# Working over the surface of a cofactor biosynthesis domain

The surface in front of us runs from a histidine-rich loop, past the start of one helix, across a short strand and onto the helices near the end of the chain. It belongs to a dinitrogenase iron-molybdenum cofactor biosynthesis domain-containing protein from Thermoproteaceae, and an 82-residue minibinder covers it with strands and a loop.

Here is the target: MELKIAVAVDKDGVVFPGHFAHAPVYRIYKYSNGRLELVEERRNPLGDVPDLDHGHHISRLNTDFEGESPETPPAHGLPKYQWLRSRVLPDVSVVIAGGACQTSYRYFTSEGVKLLFTDPVDVETLEAYVTQNREEFEQALRE

And here is the starting binder: SRRARYRRLRRIFRRHNLRFFLELLDLVEESEEEGDDYERDLELEREYEDDDGNIVYELVYRVKPRTSLFRKPTFYRITVPR

Structure prediction before any mutation:
Amino acid sequence: MELKIAVAVDKDGVVFPGHFAHAPVYRIYKYSNGRLELVEERRNPLGDVPDLDHGHHISRLNTDFEGESPETPPAHGLPKYQWLRSRVLPDVSVVIAGGACQTSYRYFTSEGVKLLFTDPVDVETLEAYVTQNREEFEQALRE
Amino acid sequence: SRRARYRRLRRIFRRHNLRFFLELLDLVEESEEEGDDYERDLELEREYEDDDGNIVYELVYRVKPRTSLFRKPTFYRITVPR
Repeated sequence: MELKIAVAVDKDGVVFPGHFAHAPVYRIYKYSNGRLELVEERRNPLGDVPDLDHGHHISRLNTDFEGESPETPPAHGLPKYQWLRSRVLPDVSVVIAGGACQTSYRYFTSEGVKLLFTDPVDVETLEAYVTQNREEFEQALRE
Repeated sequence: SRRARYRRLRRIFRRHNLRFFLELLDLVEESEEEGDDYERDLELEREYEDDDGNIVYELVYRVKPRTSLFRKPTFYRITVPR
């Protein structure tokens, strides 16, 4: 089994406890048969902005603007998650994170991305768990 | 705090007569207090008014076996009239 995994992390190397789409950094791993190899870290532009997903009745004027530039993420809703998938995480099969919302969960699932959720453990603890519990981890991926 | 969050949730569920969610919250609090084989949590993610004037509550229920690192979420959306 060979996969590319994004771990949503905060600036302190801990699994990001909030909604994964707003994590400041994604650590990108190649997973192969119980082994993790860190490939890169990707800065997430959405980590610099507030999560605006449900302010529709007050932010009506703001919803008149859609992201027109590939470099400017949309402010909220499904277009934000589509932007994130296409621009930041186009190549991953798995996201490990602290949380999501129903819209992002359903969207990434529809794209064939598995979402796994953990407490805000440090990345070293997560890495050790995955490598020491290969069968449990791979079962979680199949569910 | 977690207790303050559950007190708020219980008030909401009682106000709107949401028996299923009152029972779910009871399960969550019992699980925490008794330390059974599962860790459970219930959290209000969003609260807002929709275009029709209804109040929307978006909740996430999380369950994890104590031996596992990974939680399983269930998302709920409750819409009630104002």

All the structures and binding effects we discuss are computed by a model, not measured in a laboratory. Mutations are always in the binder, and each variant is built on and compared with the best design so far, the incumbent.

## 1. Positions 48, 69 and 70

We begin with tyrosine 48 to leucine, leucine 69 to arginine and phenylalanine 70 to valine. Tyr48 rests on the target's His57. Leu69 lies against target Thr118, Val121, Leu126 and Tyr129, and Phe70 shares most of that patch while reaching Leu116 and Phe137.

Predicted binding is much weaker, and no reliable pose emerges. Adding charge and removing bulk at a largely hydrophobic patch could both hurt, but we cannot separate the mutations.

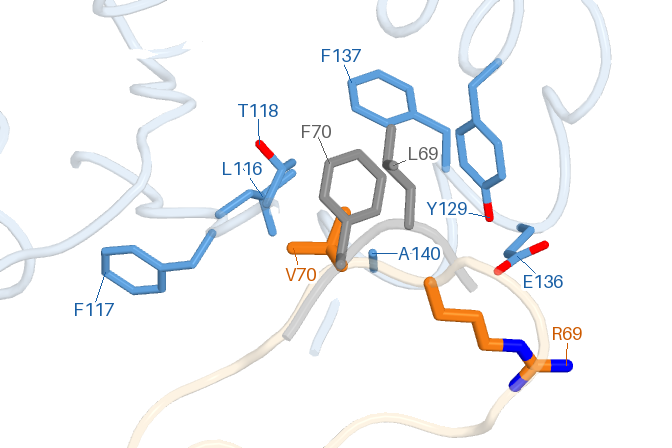
Phenylalanine 70 to valine and leucine 69 to arginine, laid onto the earlier pose near target Leu116, Tyr129 and Phe137, with old side chains gray, new ones orange and target residues blue. Throughout, dashed lines are the polar contacts of just the one model drawn; the text counts only contacts that most of the models share.

## 2. Positions 67, 71 and 75

Next come threonine 67 to arginine, arginine 71 to phenylalanine and phenylalanine 75 to isoleucine. Thr67 grazes the target's Tyr129. Arg71 forms a salt bridge with target Asp119 and hydrogen-bonds to the backbones of Gly98, Phe117 and Thr118. Phe75 covers target Ala100, Cys101, Gln102 and Tyr105.

This combination is predicted to weaken binding, and the binder's placement becomes uncertain. Losing either the polar side chain at 71 or the ring at 75 might contribute.

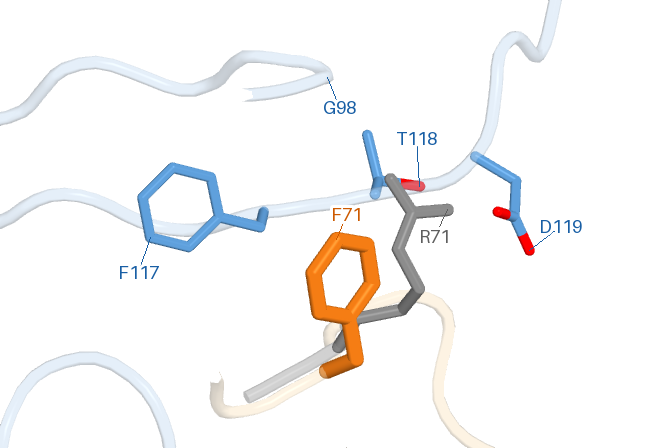
Arginine 71 to phenylalanine beside target Gly98, Phe117, Thr118 and Asp119.

## 3. Positions 46, 69 and 75

Now take arginine 46 to histidine, leucine 69 to tryptophan and phenylalanine 75 to asparagine. Arg46 only brushes the target's His54, whereas Leu69 and Phe75 pack against target Tyr129 and Tyr105, respectively.

Here predicted binding is far weaker, with no dependable complex to inspect. Tryptophan may crowd its site, and asparagine offers little nonpolar surface.

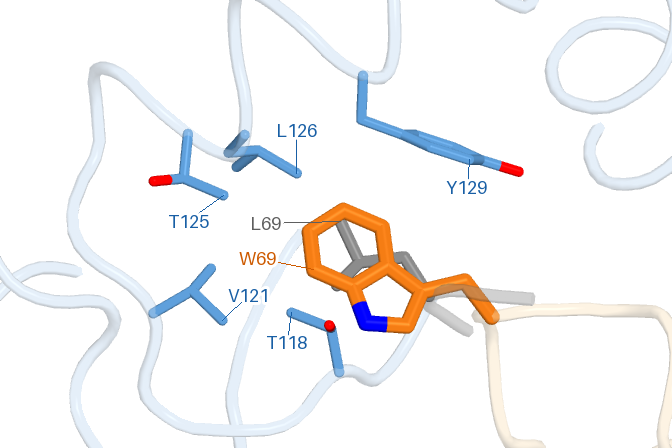
Leucine 69 to tryptophan among target Thr118, Val121, Leu126 and Tyr129.

## 4. Position 75

This variant carries just phenylalanine 75 to arginine, replacing the ring that lies across target Ala100, Cys101, Gln102 and Tyr105.

That alone is predicted to weaken binding greatly, and the model cannot settle on a pose. I infer that a flexible, charged chain substitutes poorly for a flat ring on this uncharged patch.

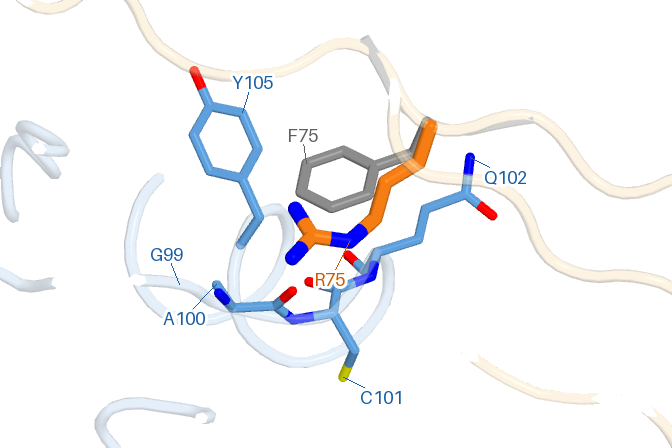
Phenylalanine 75 to arginine, laid onto the earlier pose beside target Ala100, Cys101, Gln102 and Tyr105.

## 5. Position 58

Glutamate 58 to lysine reverses a charge on the binder's second strand, where the glutamate has no consistent partner on the target.

Predicted binding is essentially unchanged. The lysine skims target Gln102 and Thr103, probably too lightly to matter. Meanwhile, binder Arg71 loses its hydrogen bonds to target Gly98 and Thr118, suggesting that they are dispensable.

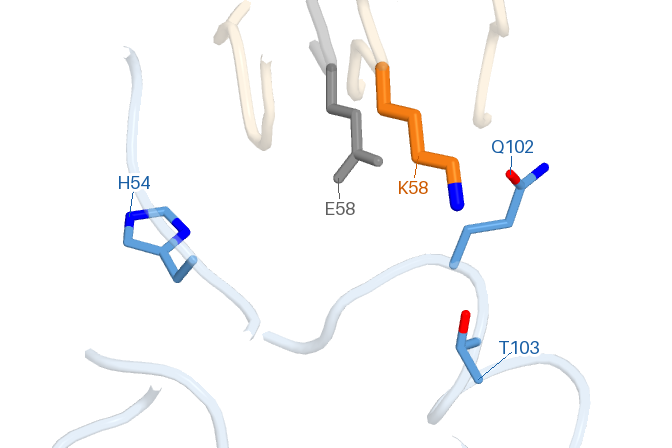
Glutamate 58 to lysine near target His54, Gln102 and Thr103.

## 6. Position 68

In the binder's loop we have serine 68 to lysine. The serine makes only glancing contact with the target's Tyr129.

The mutation leaves predicted binding about where it was. Lys68 does gain packing and a salt bridge with target Glu136, but such a pair may barely repay the cost of shedding water.

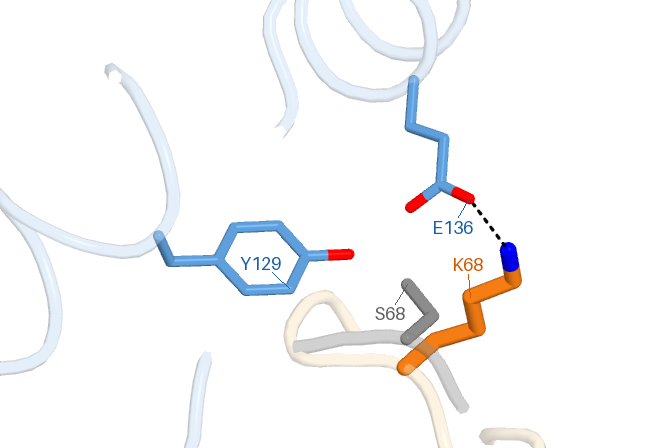
Serine 68 to lysine with target Tyr129 and Glu136.

## 7. Positions 49, 73 and 77

Consider glutamate 49 to serine, proline 73 to glycine and arginine 77 to methionine. Glu49 has no lasting target contact, Pro73 sits against target Tyr105 and Phe117, and Arg77 grazes target Gln102.

Together they are predicted to weaken binding, leaving no trustworthy pose. Glycine is a plausible suspect, since it removes packing surface and loosens the backbone, but it is not tested alone.

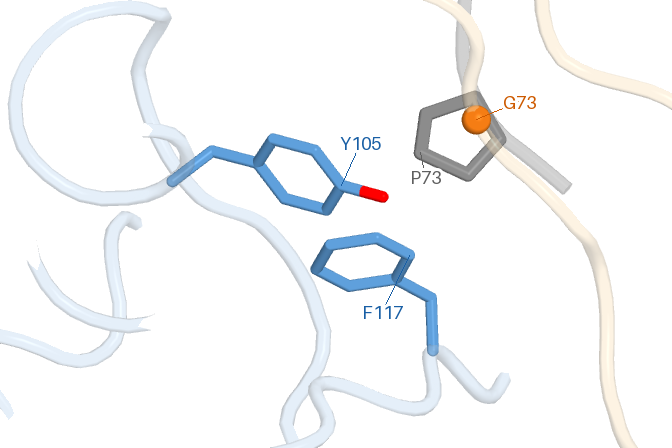
Proline 73 to glycine beside target Tyr105 and Phe117.

## 8. Position 48

Tyrosine 48 to histidine changes the ring that leans on the target's His57.

We see no appreciable change in predicted binding. The smaller ring hardly reaches His57, while binder Arg8 and Glu47 gain hydrogen bonds to target His56, perhaps offsetting the loss.

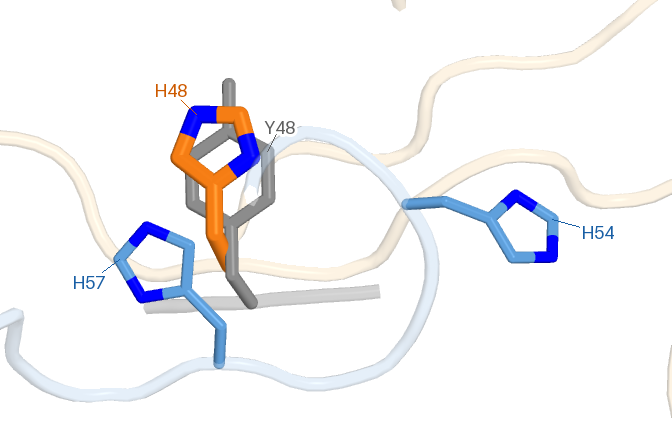
Tyrosine 48 to histidine near target His54 and His57.

## 9. Position 80

With valine 80 to histidine we move along the binder's third strand, to a residue without steady target contact.

Predicted binding stays about level. The histidine finds no partner either, which likely explains why. Our incumbent is still the starting design.

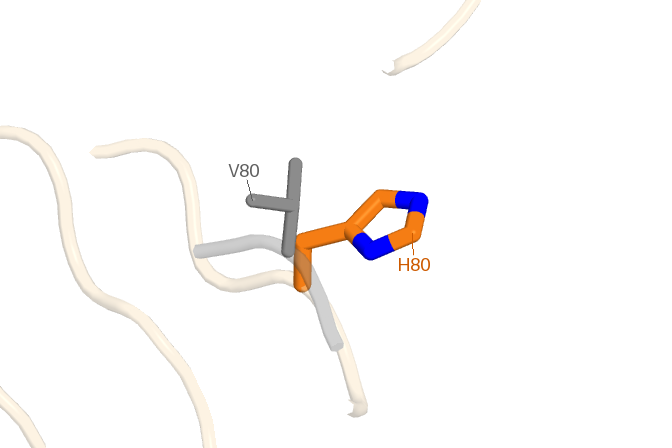
Valine 80 to histidine, with no target residue close enough to draw.

## 10. Position 70

Phenylalanine 70 to tryptophan alters the loop residue nestled among target Leu116, Thr118, Leu126, Tyr129 and Phe137.

Predicted binding is much stronger, and this variant becomes the incumbent. Trp70 keeps those neighbours, extends to target Ile96, Val130, Glu136 and Ala140, and hydrogen-bonds to Glu136. The larger ring apparently fills hydrophobic space that phenylalanine leaves empty. Elsewhere, binder Glu45 gains a hydrogen bond to target His54, while Leu69 loses target Leu126 and Arg71 loses its bonds to target Gly98 and Thr118.

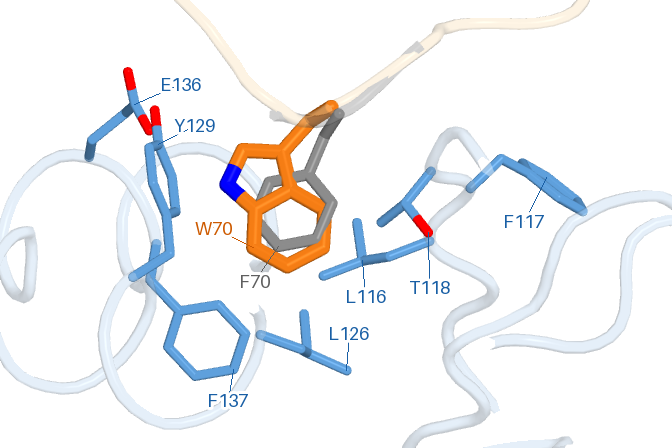
Phenylalanine 70 to tryptophan among target Leu116, Leu126, Tyr129, Glu136 and Phe137.

## 11. Positions 70, 73 and 75

Here we combine tryptophan 70 to phenylalanine, proline 73 to phenylalanine and phenylalanine 75 to tyrosine. Trp70 occupies the pocket just described, Pro73 touches target Phe117, and Phe75 spans target Ala100 through Gln102 and Tyr105.

The result is weaker predicted binding. Phe70 gives up tryptophan's extra reach, Phe73 adds target Gly99, and Tyr75 loses target Ala100. Binder Glu45 also loses its hydrogen bonds to target His54 and Gly55. Given the previous variant, the reversal at 70 is the likeliest cause.

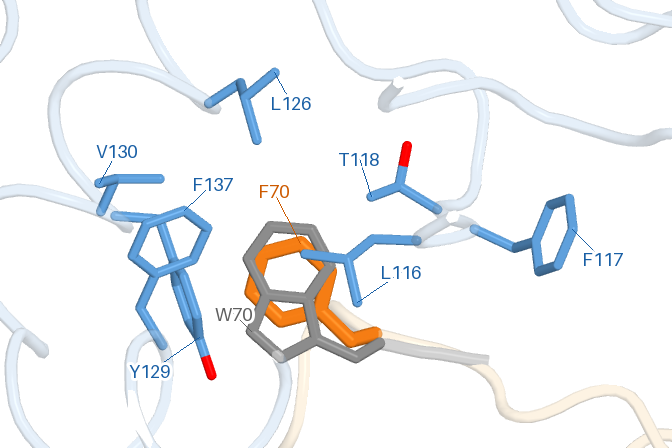
Tryptophan 70 to phenylalanine among target Leu116, Leu126, Tyr129, Val130 and Phe137.

## 12. Positions 44, 46 and 75

The mutations are leucine 44 to glutamine, arginine 46 to glutamate and phenylalanine 75 to isoleucine. In the incumbent, Leu44 packs against the target's His56, Arg46 against its Asp53, and Phe75 against the patch around its Tyr105.

Predicted binding becomes far weaker, and no convincing pose remains. Glu46 could repel Asp53, and position 75 again lacks a ring; either or both may be responsible.

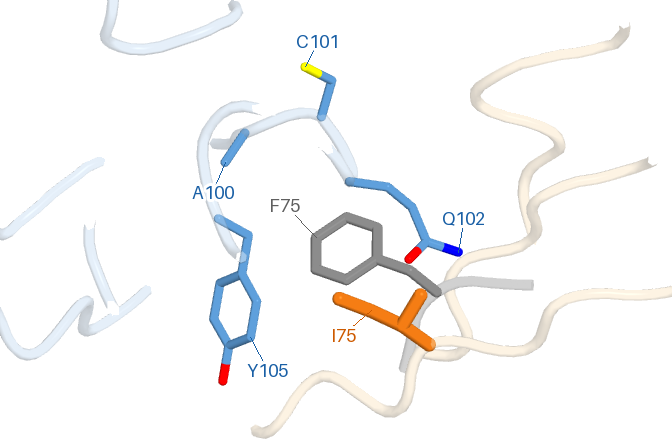
Phenylalanine 75 to isoleucine beside target Ala100, Cys101, Gln102 and Tyr105.

## 13. Position 44

Leucine 44 to alanine shortens the side chain that meets the target's His56.

This makes little difference to predicted binding. Alanine keeps no regular contact with the target, so the leucine's packing seems to contribute little.

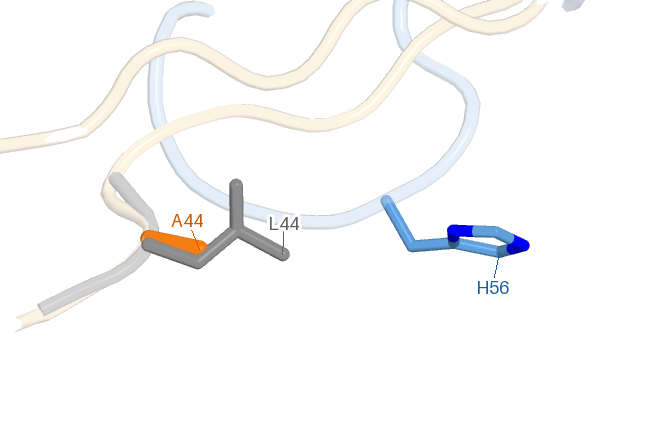
Leucine 44 to alanine next to target His56.

## 14. Positions 49, 64 and 69

Now for glutamate 49 to tryptophan, lysine 64 to asparagine and leucine 69 to tyrosine. Glu49 brushes target Ile58 and Arg60, and Lys64 brushes target Asp119. Leu69 packs against target Thr118, Val121 and Tyr129, its backbone hydrogen-bonding to Tyr129.

These are predicted to weaken binding severely, and the model cannot place the binder with confidence. A bulky ring at 69 may fit badly, as suspected in variant 3, though other mutations accompany it both times.

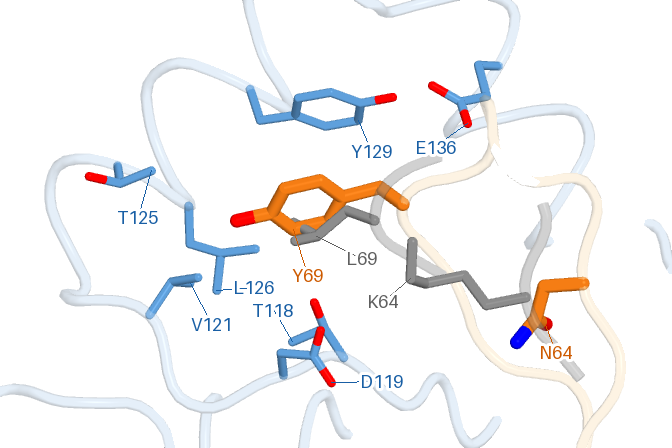
Leucine 69 to tyrosine and lysine 64 to asparagine near target Thr118, Asp119, Val121 and Tyr129.

## 15. Positions 47, 48 and 75

Take glutamate 47 to arginine, tyrosine 48 to arginine and phenylalanine 75 to tyrosine. Glu47 pairs its backbone with target Gly55 and rests on His56. Tyr48 now just grazes target Ile58, while Phe75 covers its usual patch.

Predicted binding is weaker. Arg47 loses the backbone pairing, Arg48 has no steady partner, and Tyr75 slips off target Ala100. Binder Glu45 gains packing on target Cys101 but loses a hydrogen bond to His54, and Arg46 leaves target Asp53. The arginines may be unsettling the strand's hold on the histidine-rich loop.

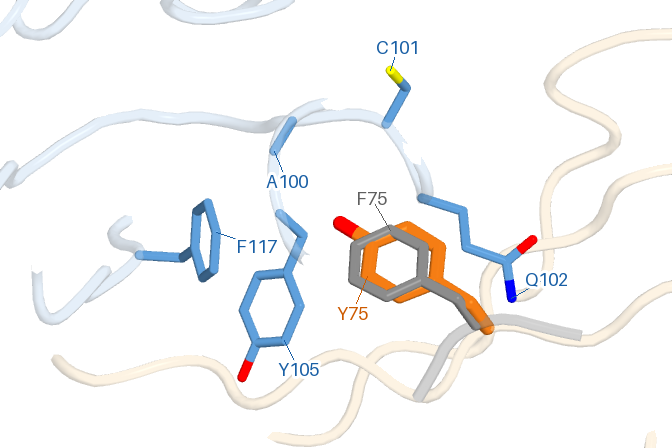
Phenylalanine 75 to tyrosine with target Ala100, Cys101, Gln102, Tyr105 and Phe117.

## 16. Position 71

Arginine 71 to tryptophan replaces a residue that packs on target Phe117, pairs with its backbone and forms a salt bridge to Asp119.

The exchange is predicted to strengthen binding, giving us a new incumbent. Trp71 retains the backbone pairing, lies across target Phe117, Thr118 and Asp119, and hydrogen-bonds to Asp119. Binder Leu69 gains a backbone hydrogen bond to target Thr118 but leaves Val121, and Trp70 loses its bond to target Glu136.

Broader packing with a polar link seems to outweigh the salt bridge. Phenylalanine, tried amid other mutations in variant 2, cannot donate that side-chain hydrogen bond.

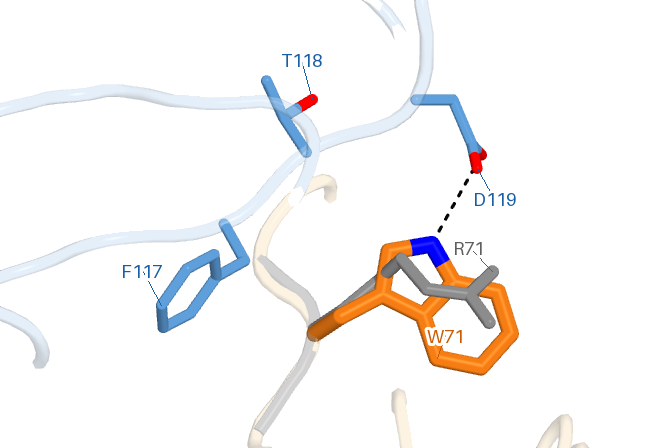
Arginine 71 to tryptophan against target Phe117, Thr118 and Asp119.

## 17. Positions 45, 69 and 75

We turn to glutamate 45 to leucine, leucine 69 to methionine and phenylalanine 75 to tyrosine. Glu45 packs on and hydrogen-bonds to target His54, and pairs with Gly55's backbone. Leu69 packs on target Thr118 and Tyr129, bonding to both through its backbone. Phe75 covers target Ala100 through Gln102 and Tyr105.

Predicted binding is stronger, so all three mutations are kept. Leu45 holds His54 and Gly55 through its backbone, while Met69 and Tyr75 preserve their predecessors' contacts. Binder Arg46 adds packing on target His54, and Pro73 regains target Tyr105. The fit may be snugger, but these contacts do not single out a cause.

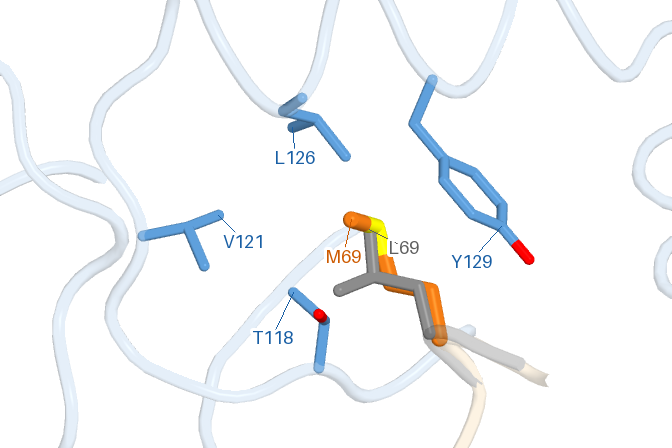
Leucine 69 to methionine among target Thr118, Val121, Leu126 and Tyr129.

## What this target wants

Variant 17 is the best design overall, carrying Leu45, Met69, Trp70, Trp71 and Tyr75. Its interface is confidently modelled, and its predicted binding is much stronger than the starting design's.

Its sequence is: SRRARYRRLRRIFRRHNLRFFLELLDLVEESEEEGDDYERDLELLREYEDDDGNIVYELVYRVKPRTSMWWKPTYYRITVPR

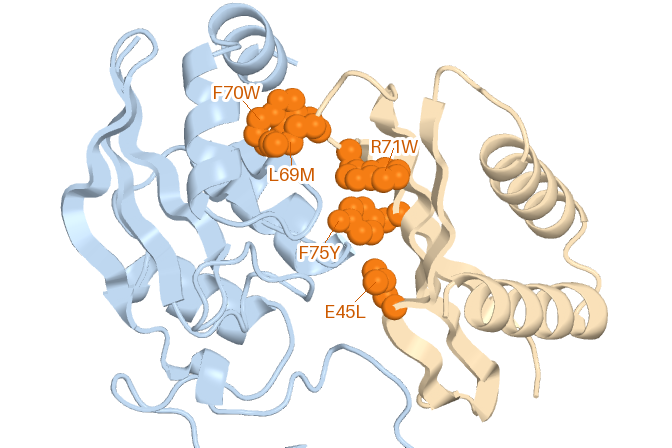
The whole final complex, target pale blue and binder pale orange, with side chains that differ from the start as orange spheres.

Above all, the predictions favor tryptophan at binder position 70, filling the hydrophobic pocket lined by target Ile96, Leu116, Leu126, Tyr129, Val130 and Phe137. They also favor tryptophan at 71, lying along target Phe117 to Asp119 and donating a hydrogen bond. Both preferences rest on single mutations.

Binder position 75 appears to need phenylalanine or tyrosine against target Cys101, Gln102 and Tyr105. With less certainty, the predictions favor leucine or methionine at 69, proline at 73, and backbone hydrogen bonds from binder residues 45 and 47 to the histidine-rich loop. The mutations tried singly at 44, 48, 58, 68 and 80 make little predicted difference.

The clearest things to avoid are arginine at 75 and a return to the smaller ring at 70. Judging only from combined mutations, also be wary of other nonaromatic residues at 75, charge or bulky rings at 69, glycine at 73, and charge reversals at 46 or 47.